Client: The target is a DUF5626 family protein from Collinsella aerofaciens: MIWDSYYNNASGTWTIYYNSPFIYREFKIKIANSLITSAWGQNYTTIGCTVTNESFIWNSKQATYRLNYESMGMTSGIAVLQATMEGSTLHTYAN

The starting nanobody is: EVQLVESGGGLVQAGGSLRLSCAASGSTFGEGLMRWYRQAPGKQRELVASILSDGTAFYVDSVKGRFTISRDNAENTLYLQMNSLKPEDTAVYYCWDTGGLHGGPEYWGQGTQVTVSS

A model of the two together, with the target as the first chain:
């Protein structure tokens, strides 16, 4: 499952979040003048899985929260939550 | 523009109950993540409970079993039922909303005072 959304003229403080069957995840960004000026508050909650690696990397154009996870019964994967500035438009992505 | 107005705070004895309400107006109620936060004197604002548009709720450990978050999308209202109140629950309680599905700008209410006497 992949999700994309687009928000024109985004500014101010935003919470970016996604709830999937195994992992709720979020982070916050501050947007000024079409740039990410800060990113923080990365957090997750799991149901039936264990996060094995967590990274949160951002710059003025993109914030990416990445979680490697292993669920019961051998399923593993990578959950990504991402915010990207494309001009004045905020593009959000989650899988 | 989203506006959030809290009500239902007050003074209550330990062990008592209060029900907080947050009336929302504006374009996006019912689509986003909503939360209650609280801030005690001299402390940082902290999360209390979250609720998604489908009713899925999350709580911090200190309130689990005592507080229930709920939302009424037809009335554009968020609730916090607070039972078995303790003096440690004394704080200004804030409604919080992010109006977009899977993300949005943050909106805050002005807060309602809850005071729990021993």
């Amino acid at each position: 499952m992949i999700w994309d959304s687009y928000y024109n003229n985004a500014s101010g403080t935003w919470t970016i979040y996604y709830n999937s069957p195994f992992i709720y995840r979020e982070f916050k960004i501050k947007i000024a003048n079409s740039l990410i000026t800060s990113a923080w508050g990365q957090n997750y909650t799991t149901i039936g899985c264990t996060v094995t690696n967590e990274s949160f990397i951002w710059n003025s154009k993109q914030a990416t929260y990445r979680l490697n996870y292993e669920s019961m019964g051998m399923t593993s994967g990578i959950a990504v939550l991402q915010a990207t500035m494309e001009g004045s438009t905020l593009h959000t992505y989650a899988n | 523009e989203v506006q959030l107005v809290e009500s239902g705070g007050g003074l209550v004895q330990a062990g008592g109950s209060l029900r907080l309400s947050c009336a929302a107006s504006g374009s996006t109620f019912g689509e986003g993540l909503m939360r209650w936060y609280r801030q005690a004197p001299g402390k940082q604002r902290e999360l209390v409970a979250s609720i998604l548009s489908d009713g899925t709720a999350f709580y911090v450990d200190s309130v689990k079993g005592r507080f229930t978050i709920s939302r009424d999308n037809a009335e554009n209202t968020l609730y916090l039922q607070m039972n078995s109140l303790k003096p440690e629950d004394t704080a200004v309680y804030y409604c919080w909303d992010t109006g977009g599905l899977h993300g949005g700008p943050e909106y805050w209410g002005q807060g309602t005072q809850v005071t729990v006497s021993s």

Consultant: All structures and binding effects here are computed predictions that only experiments could confirm.

Client: Numbering sequentially along each chain, what does leucine 33 to phenylalanine do in the binder's CDR1?

Consultant: It ranks worse, so the starting design remains the template, the best design so far. Leu33 rests against the target's Tyr17 and makes a backbone hydrogen bond to it. With Phe33, the model finds no reliable binding pose, perhaps because a rigid ring needs more room than leucine does.

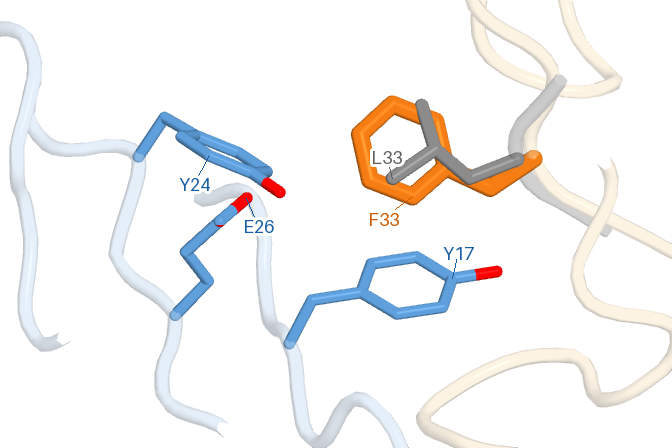
Leucine 33 to phenylalanine, with the old side chain gray, the new one orange, and target Tyr17, Tyr24 and Glu26 blue. Dashes in these pictures mark polar contacts in a single prediction; the text follows the consensus of the predictions, so the two can differ.

Client: What about arginine 35 to glutamine in CDR1, with glycine 104 to threonine in CDR3?

Consultant: That variant is predicted to bind far worse. Arg35 hydrogen bonds to target Tyr24 and forms a salt bridge with target Glu26, while Gly104 pairs backbone to backbone with target Thr15. The variant cannot be placed confidently. Losing the charge or crowding the backbone pairing could each be responsible.

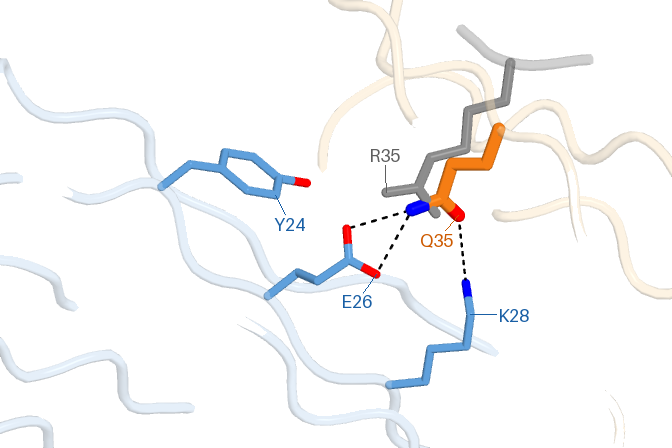
Arginine 35 to glutamine, with target Tyr24, Glu26 and Lys28.

Client: And phenylalanine 58 to proline in CDR2, with glycine 103 to serine in CDR3?

Consultant: Predicted affinity decreases. Phe58 lies against the target's Tyr24 and Thr45, whereas proline only grazes Thr45. Ser103 fits against target Tyr7, Trp14 and Ile16, which glycine hardly reaches. The cost of proline may outweigh that added contact, though the edits are not separated.

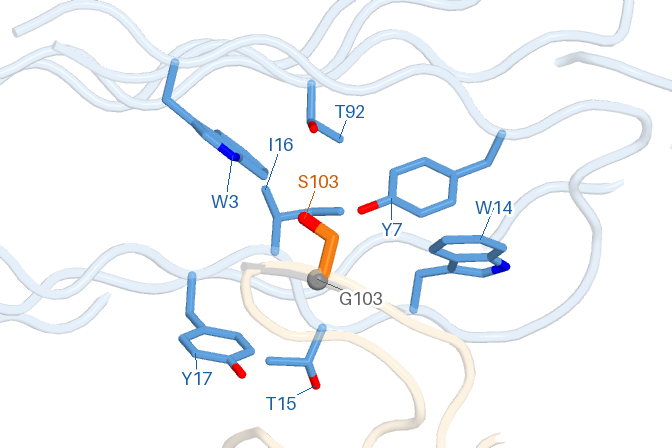
Glycine 103 to serine, with target residues including Tyr7, Trp14 and Ile16.

Client: How does leucine 52 to valine in CDR2 fare alongside glycine 103 to proline?

Consultant: It ranks far worse, with no dependable pose. In the template, Leu52 contacts target Tyr17 and Asn19, and Gly103 skims the target strand from Trp14 to Tyr17. Valine may be too short, or proline may distort the loop beside that strand.

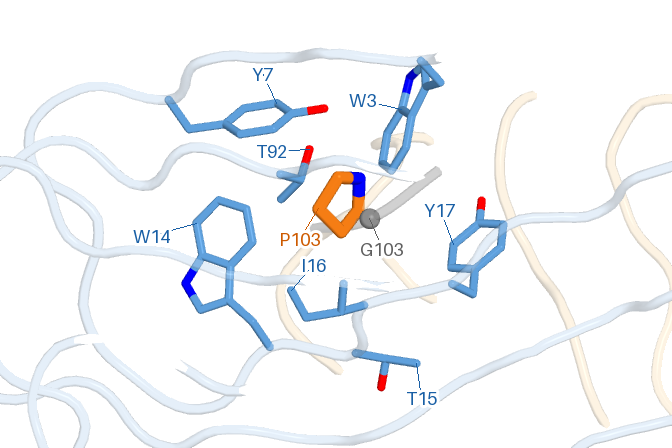
Glycine 103 to proline, with target Tyr7 and the stretch from Trp14 to Tyr17.

Client: What happens with glycine 100 to tyrosine in CDR3?

Consultant: This variant is predicted to bind better and becomes the template. Gly100 offers only a backbone hydrogen bond to target Tyr17. Tyrosine keeps it and adds packing against the target's Tyr7 and Trp14. Covering some of that aromatic surface with a side chain probably explains the gain.

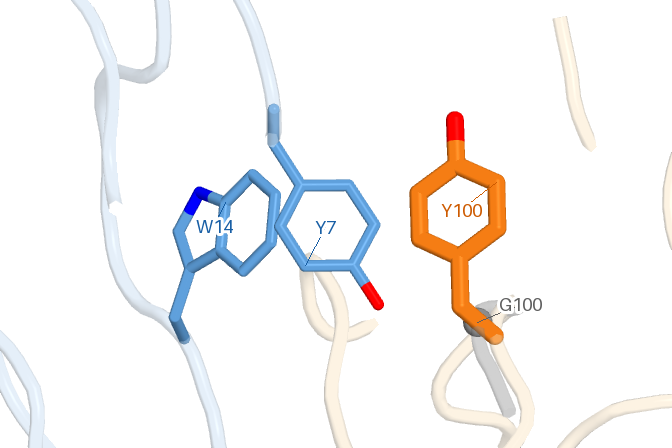
Glycine 100 to tyrosine, with target Tyr7 and Trp14.

Client: What about leucine 33 to phenylalanine together with arginine 35 to phenylalanine?

Consultant: By the model, that is far less likely to bind. The template has Leu33 on target Tyr17 and Arg35 paired with target Glu26, but the variant has no convincing pose. Phe33 is already unfavorable alone in the starting design, and removing the charge that complements Glu26 plausibly adds to the damage.

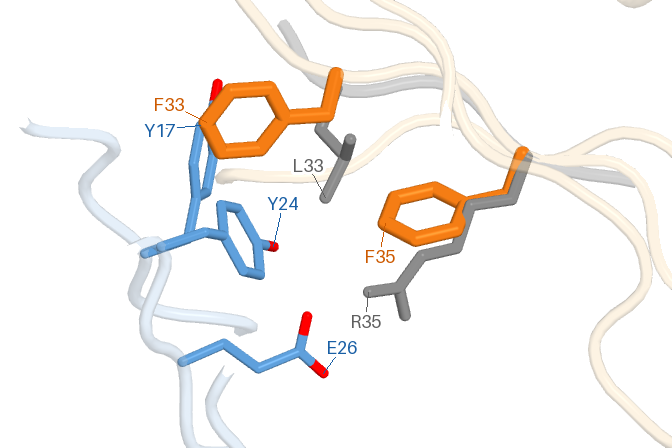
Leucine 33 to phenylalanine and arginine 35 to phenylalanine, overlaid on the template's pose, with target Tyr17, Tyr24 and Glu26.

Client: And tyrosine 100 to lysine, with leucine 101 to proline beside it?

Consultant: Predicted affinity is about unchanged, and the template stays. Lys100 keeps the backbone bond to target Tyr17 and the packing against Tyr7, but loses Trp14. Pro101, like leucine, makes only glancing contact. Lysine's long hydrocarbon stem may stand in for the ring, suggesting that an aromatic residue is not essential here.

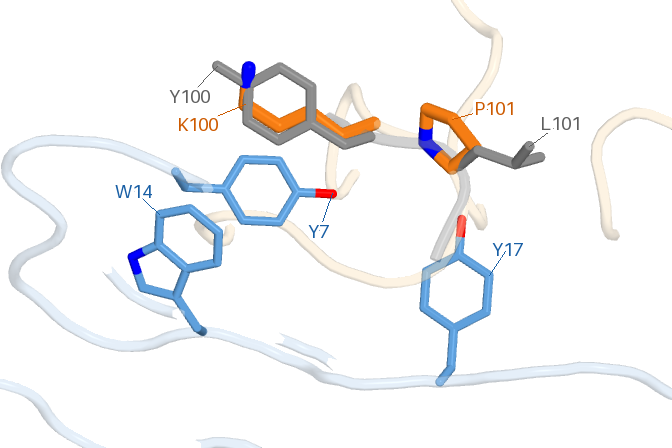
Tyrosine 100 to lysine and leucine 101 to proline, with target Tyr7, Trp14 and Tyr17.

Client: What comes of tyrosine 100 to phenylalanine with glycine 103 to alanine?

Consultant: It ranks about level, so neither edit is kept. Phe100 makes the same contacts as tyrosine, which suggests the hydroxyl matters little. Ala103 turns glycine's faint contacts with target Tyr7, Trp14 and Ile16 into real packing. The contacts do not explain why that brings no net gain.

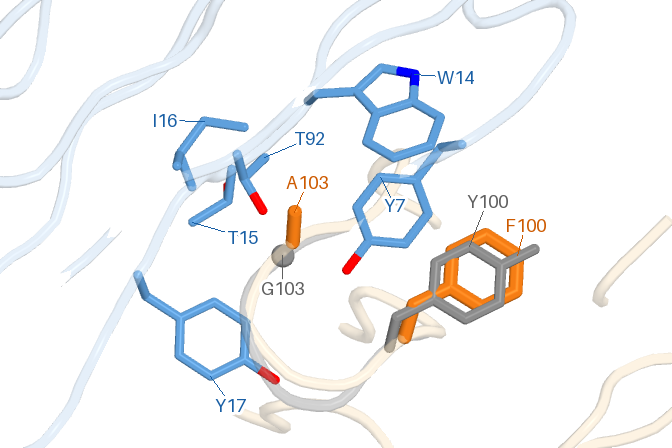
Tyrosine 100 to phenylalanine and glycine 103 to alanine, with target residues including Tyr7, Trp14 and Ile16.

Client: How about tryptophan 96 to phenylalanine and threonine 98 to alanine, both in CDR3?

Consultant: The modelled interaction gets stronger, and both edits enter the template. Trp96 sits against target Thr15 and Thr98 against target Tyr17, while their smaller replacements only brush the surface. Elsewhere, binder Leu52 gains packing with target Tyr24, and binder Glu106 with target Trp14. Less bulk may let the surrounding interface settle closer, but neither edit can take the credit alone.

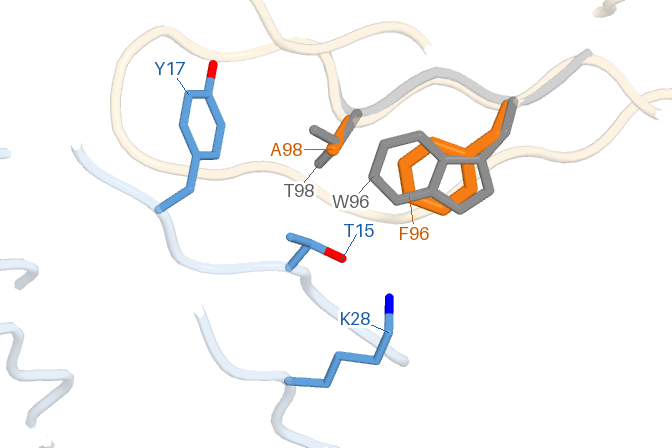
Tryptophan 96 to phenylalanine and threonine 98 to alanine, with target Thr15, Tyr17 and Lys28.

Client: What does leucine 101 to aspartate do with glycine 103 to phenylalanine?

Consultant: Predicted affinity decreases sharply. In this template Leu101 leans on target Trp3, which aspartate scarcely reaches. Phe103 contacts target Ser5, Tyr7, Trp14, Ile16 and Thr92, yet binder Glu106 loses its packing with Trp14. The large ring may displace the loop, or the charge may suit Trp3 poorly. Touching more residues need not make a better fit.

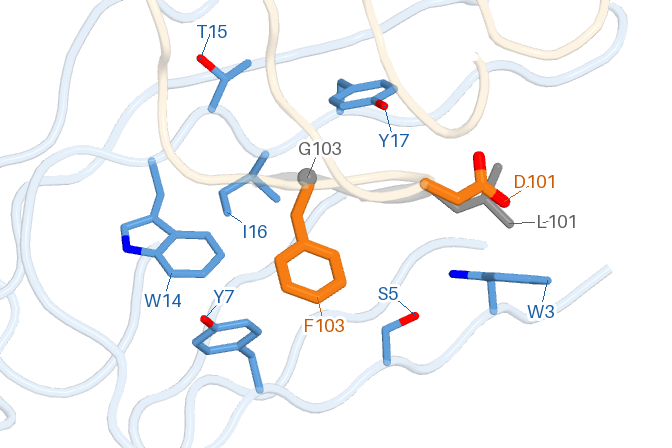
Leucine 101 to aspartate and glycine 103 to phenylalanine, with target residues including Trp3, Ser5, Tyr7 and Trp14.

Client: And leucine 33 to tyrosine with leucine 101 to phenylalanine?

Consultant: This variant ranks far worse. The two leucines contact target Tyr17 and Trp3, respectively, and with rings in their place no trustworthy pose emerges. That fits the idea that position 33 has little room for an aromatic side chain, although Phe101 may contribute too.

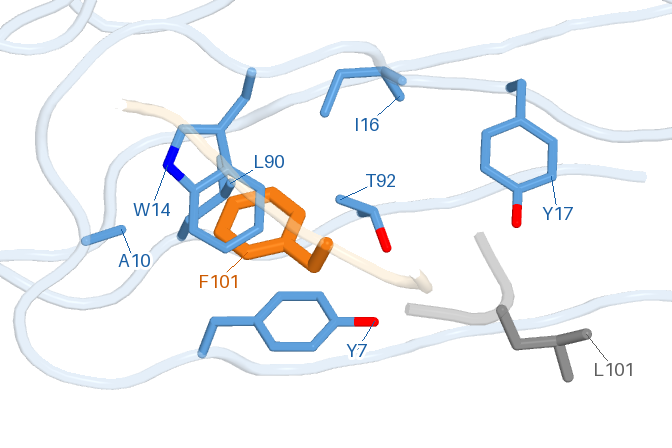
Leucine 101 to phenylalanine, overlaid on the template's pose, with target residues including Tyr7, Trp14, Ile16 and Tyr17.

Client: What about histidine 102 to lysine and glutamate 106 to tyrosine in CDR3?

Consultant: The pair is predicted to bind far worse. His102 packs with target Trp3 and Tyr18 and pairs its backbone with that of Tyr17. Glu106 pairs with the backbone of target Thr13, packs with Thr13 and Trp14, hydrogen bonds to Thr15 and forms a salt bridge with Lys28. The variant's placement is uncertain, possibly because both ends of this pairing are disturbed.

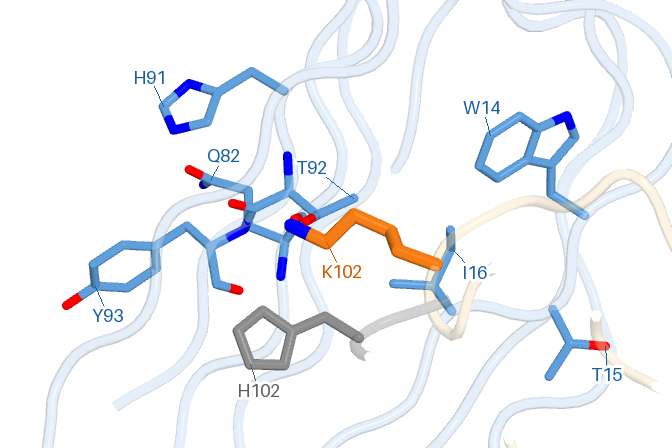
Histidine 102 to lysine, overlaid on the template's pose, with target residues including Trp14, Thr15 and Ile16.

Client: And glutamate 106 to tyrosine by itself?

Consultant: It too is far less likely to bind, by the model, and has no reliable pose. Tyrosine cannot replace the salt bridge to target Lys28 and may not fit the hydrogen bond to Thr15. This edit suffices for a large loss, so the effect of Lys102 in the previous variant remains unknown.

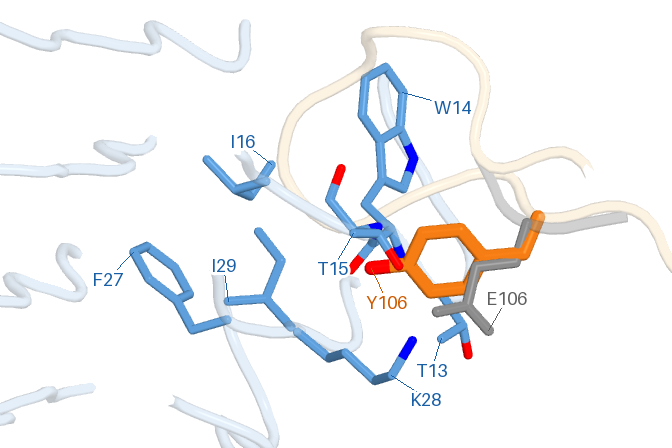
Glutamate 106 to tyrosine, overlaid on the template's pose, with target residues including Thr13, Trp14, Thr15 and Lys28.

Client: How does glycine 104 to glutamate fare?

Consultant: The modelled interaction gets much weaker. Gly104 hydrogen bonds to the backbone of target Thr15, and with glutamate the model cannot settle on a complex. The earlier variant with threonine here also ranks far worse, so this close approach may require glycine's small size or backbone flexibility.

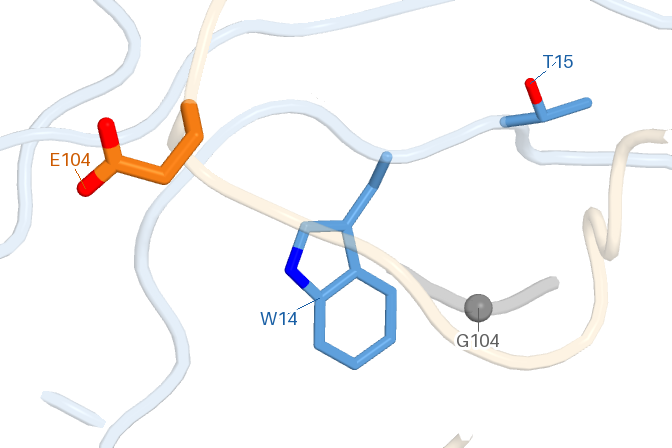
Glycine 104 to glutamate, with target Trp14 and Thr15.

Client: What about leucine 52 to methionine?

Consultant: It is predicted to bind worse. Leu52 contacts target Tyr17, Asn19 and Tyr24. Methionine keeps both tyrosines but loses Asn19, and binder Phe58 loses its packing with Tyr24. Both side chains are hydrophobic, so leucine's branched shape is probably what suits this spot.

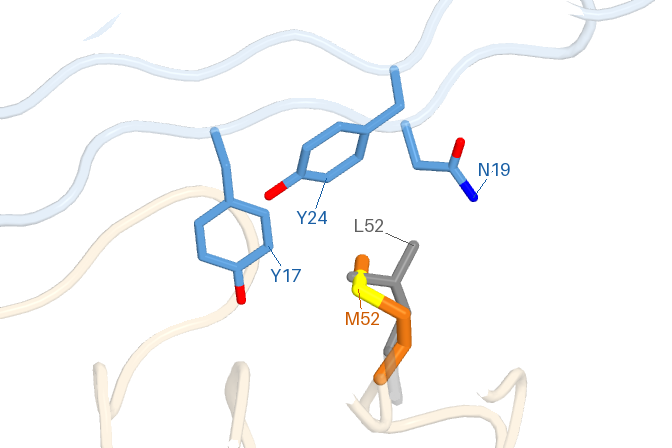
Leucine 52 to methionine, with target Tyr17, Asn19 and Tyr24.

Client: And glutamate 31 to serine in CDR1?

Consultant: The variant ranks about the same and is not carried forward. Either residue only grazes target Tyr17, so the charge and length of this side chain appear to matter little.

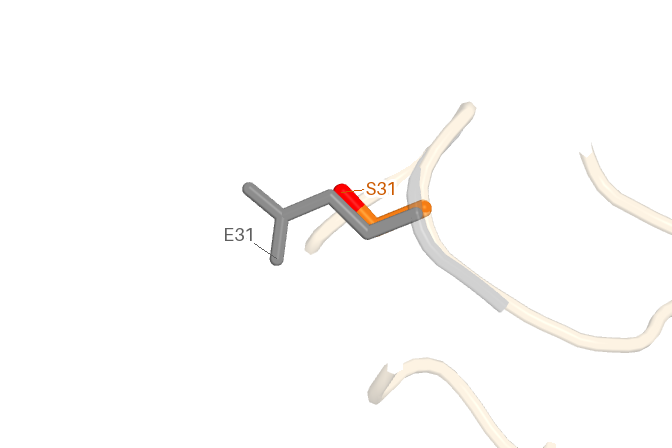
Glutamate 31 to serine, with no target residue near enough to be drawn.

Client: What happens with phenylalanine 29 to serine in CDR1, plus glycine 103 to alanine?

Consultant: Predicted affinity increases, and this becomes the template. Position 29 has no consistent target contact before or after. Alanine's methyl group nestles against target Tyr7, Trp14 and Ile16, where glycine makes little contact. That is the visible explanation, but the earlier variant containing Ala103 ranks level, so an indirect effect of Ser29 or the changed template may matter.

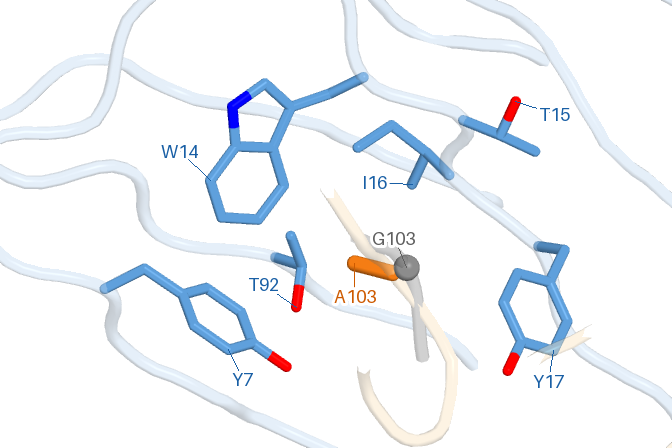
Glycine 103 to alanine, with target residues including Tyr7, Trp14 and Ile16.

Client: How about phenylalanine 58 to glutamine with histidine 102 to tyrosine?

Consultant: The modelled interaction is about as strong as before, so the template stays. Gln58 keeps contact with target Thr45 but loses Tyr24. Tyr102 gives up histidine's hydrogen bond to target Trp3, while preserving the packing with Trp3, Tyr17 and Tyr18 and the backbone bonds to Tyr17. Both edits seem tolerated, though their effects could offset each other.

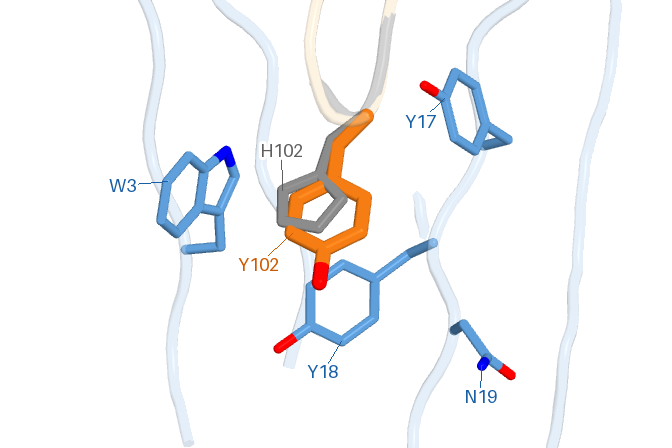
Histidine 102 to tyrosine, with target Trp3, Tyr17, Tyr18 and Asn19.

Client: Which design ranks best overall?

Consultant: The current template, which is predicted to bind far better than the start and has a confidently modelled interface. It carries phenylalanine 29 to serine, tryptophan 96 to phenylalanine, threonine 98 to alanine, glycine 100 to tyrosine and glycine 103 to alanine.

Its sequence is: EVQLVESGGGLVQAGGSLRLSCAASGSTSGEGLMRWYRQAPGKQRELVASILSDGTAFYVDSVKGRFTISRDNAENTLYLQMNSLKPEDTAVYYCFDAGYLHAGPEYWGQGTQVTVSS

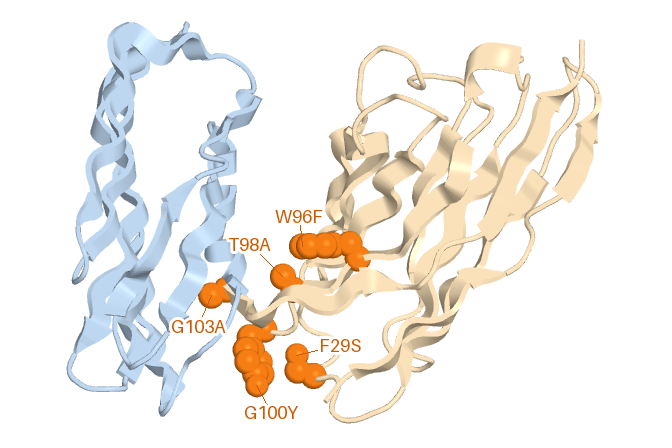
The whole final complex, with the target pale blue, the binder pale orange and the side chains that differ from the start as orange spheres.

Client: So what does this target want from a binder?

Consultant: The predictions favor a CDR3 lying along a target strand, with the backbones of binder residues 102, 104 and 106 paired to Tyr17, Thr15 and Thr13. That goes with glycine at 104, and glutamate at 106 to meet target Lys28. Histidine at 102, or apparently tyrosine, covers target Trp3 and Tyr18, while binder Leu101 and Pro105 rest on Trp3 and Trp14, respectively. The target's aromatic patch at Tyr7 and Trp14 favors a substantial side chain at 100, such as tyrosine, and accommodates a small alanine at 103. Smaller residues at 96 and 98 are favored as a pair.

Outside CDR3, the predictions favor leucines at 33 and 52 against target Tyr17, arginine at 35 opposite target Glu26, and a side chain at 58 that reaches target Thr45. They argue against rings at 33, methionine at 52, glutamate at 104 and tyrosine at 106. On the less direct evidence of paired edits, they also discourage removing the charge at 35, valine at 52, proline at 58, aspartate at 101, and proline or phenylalanine at 103.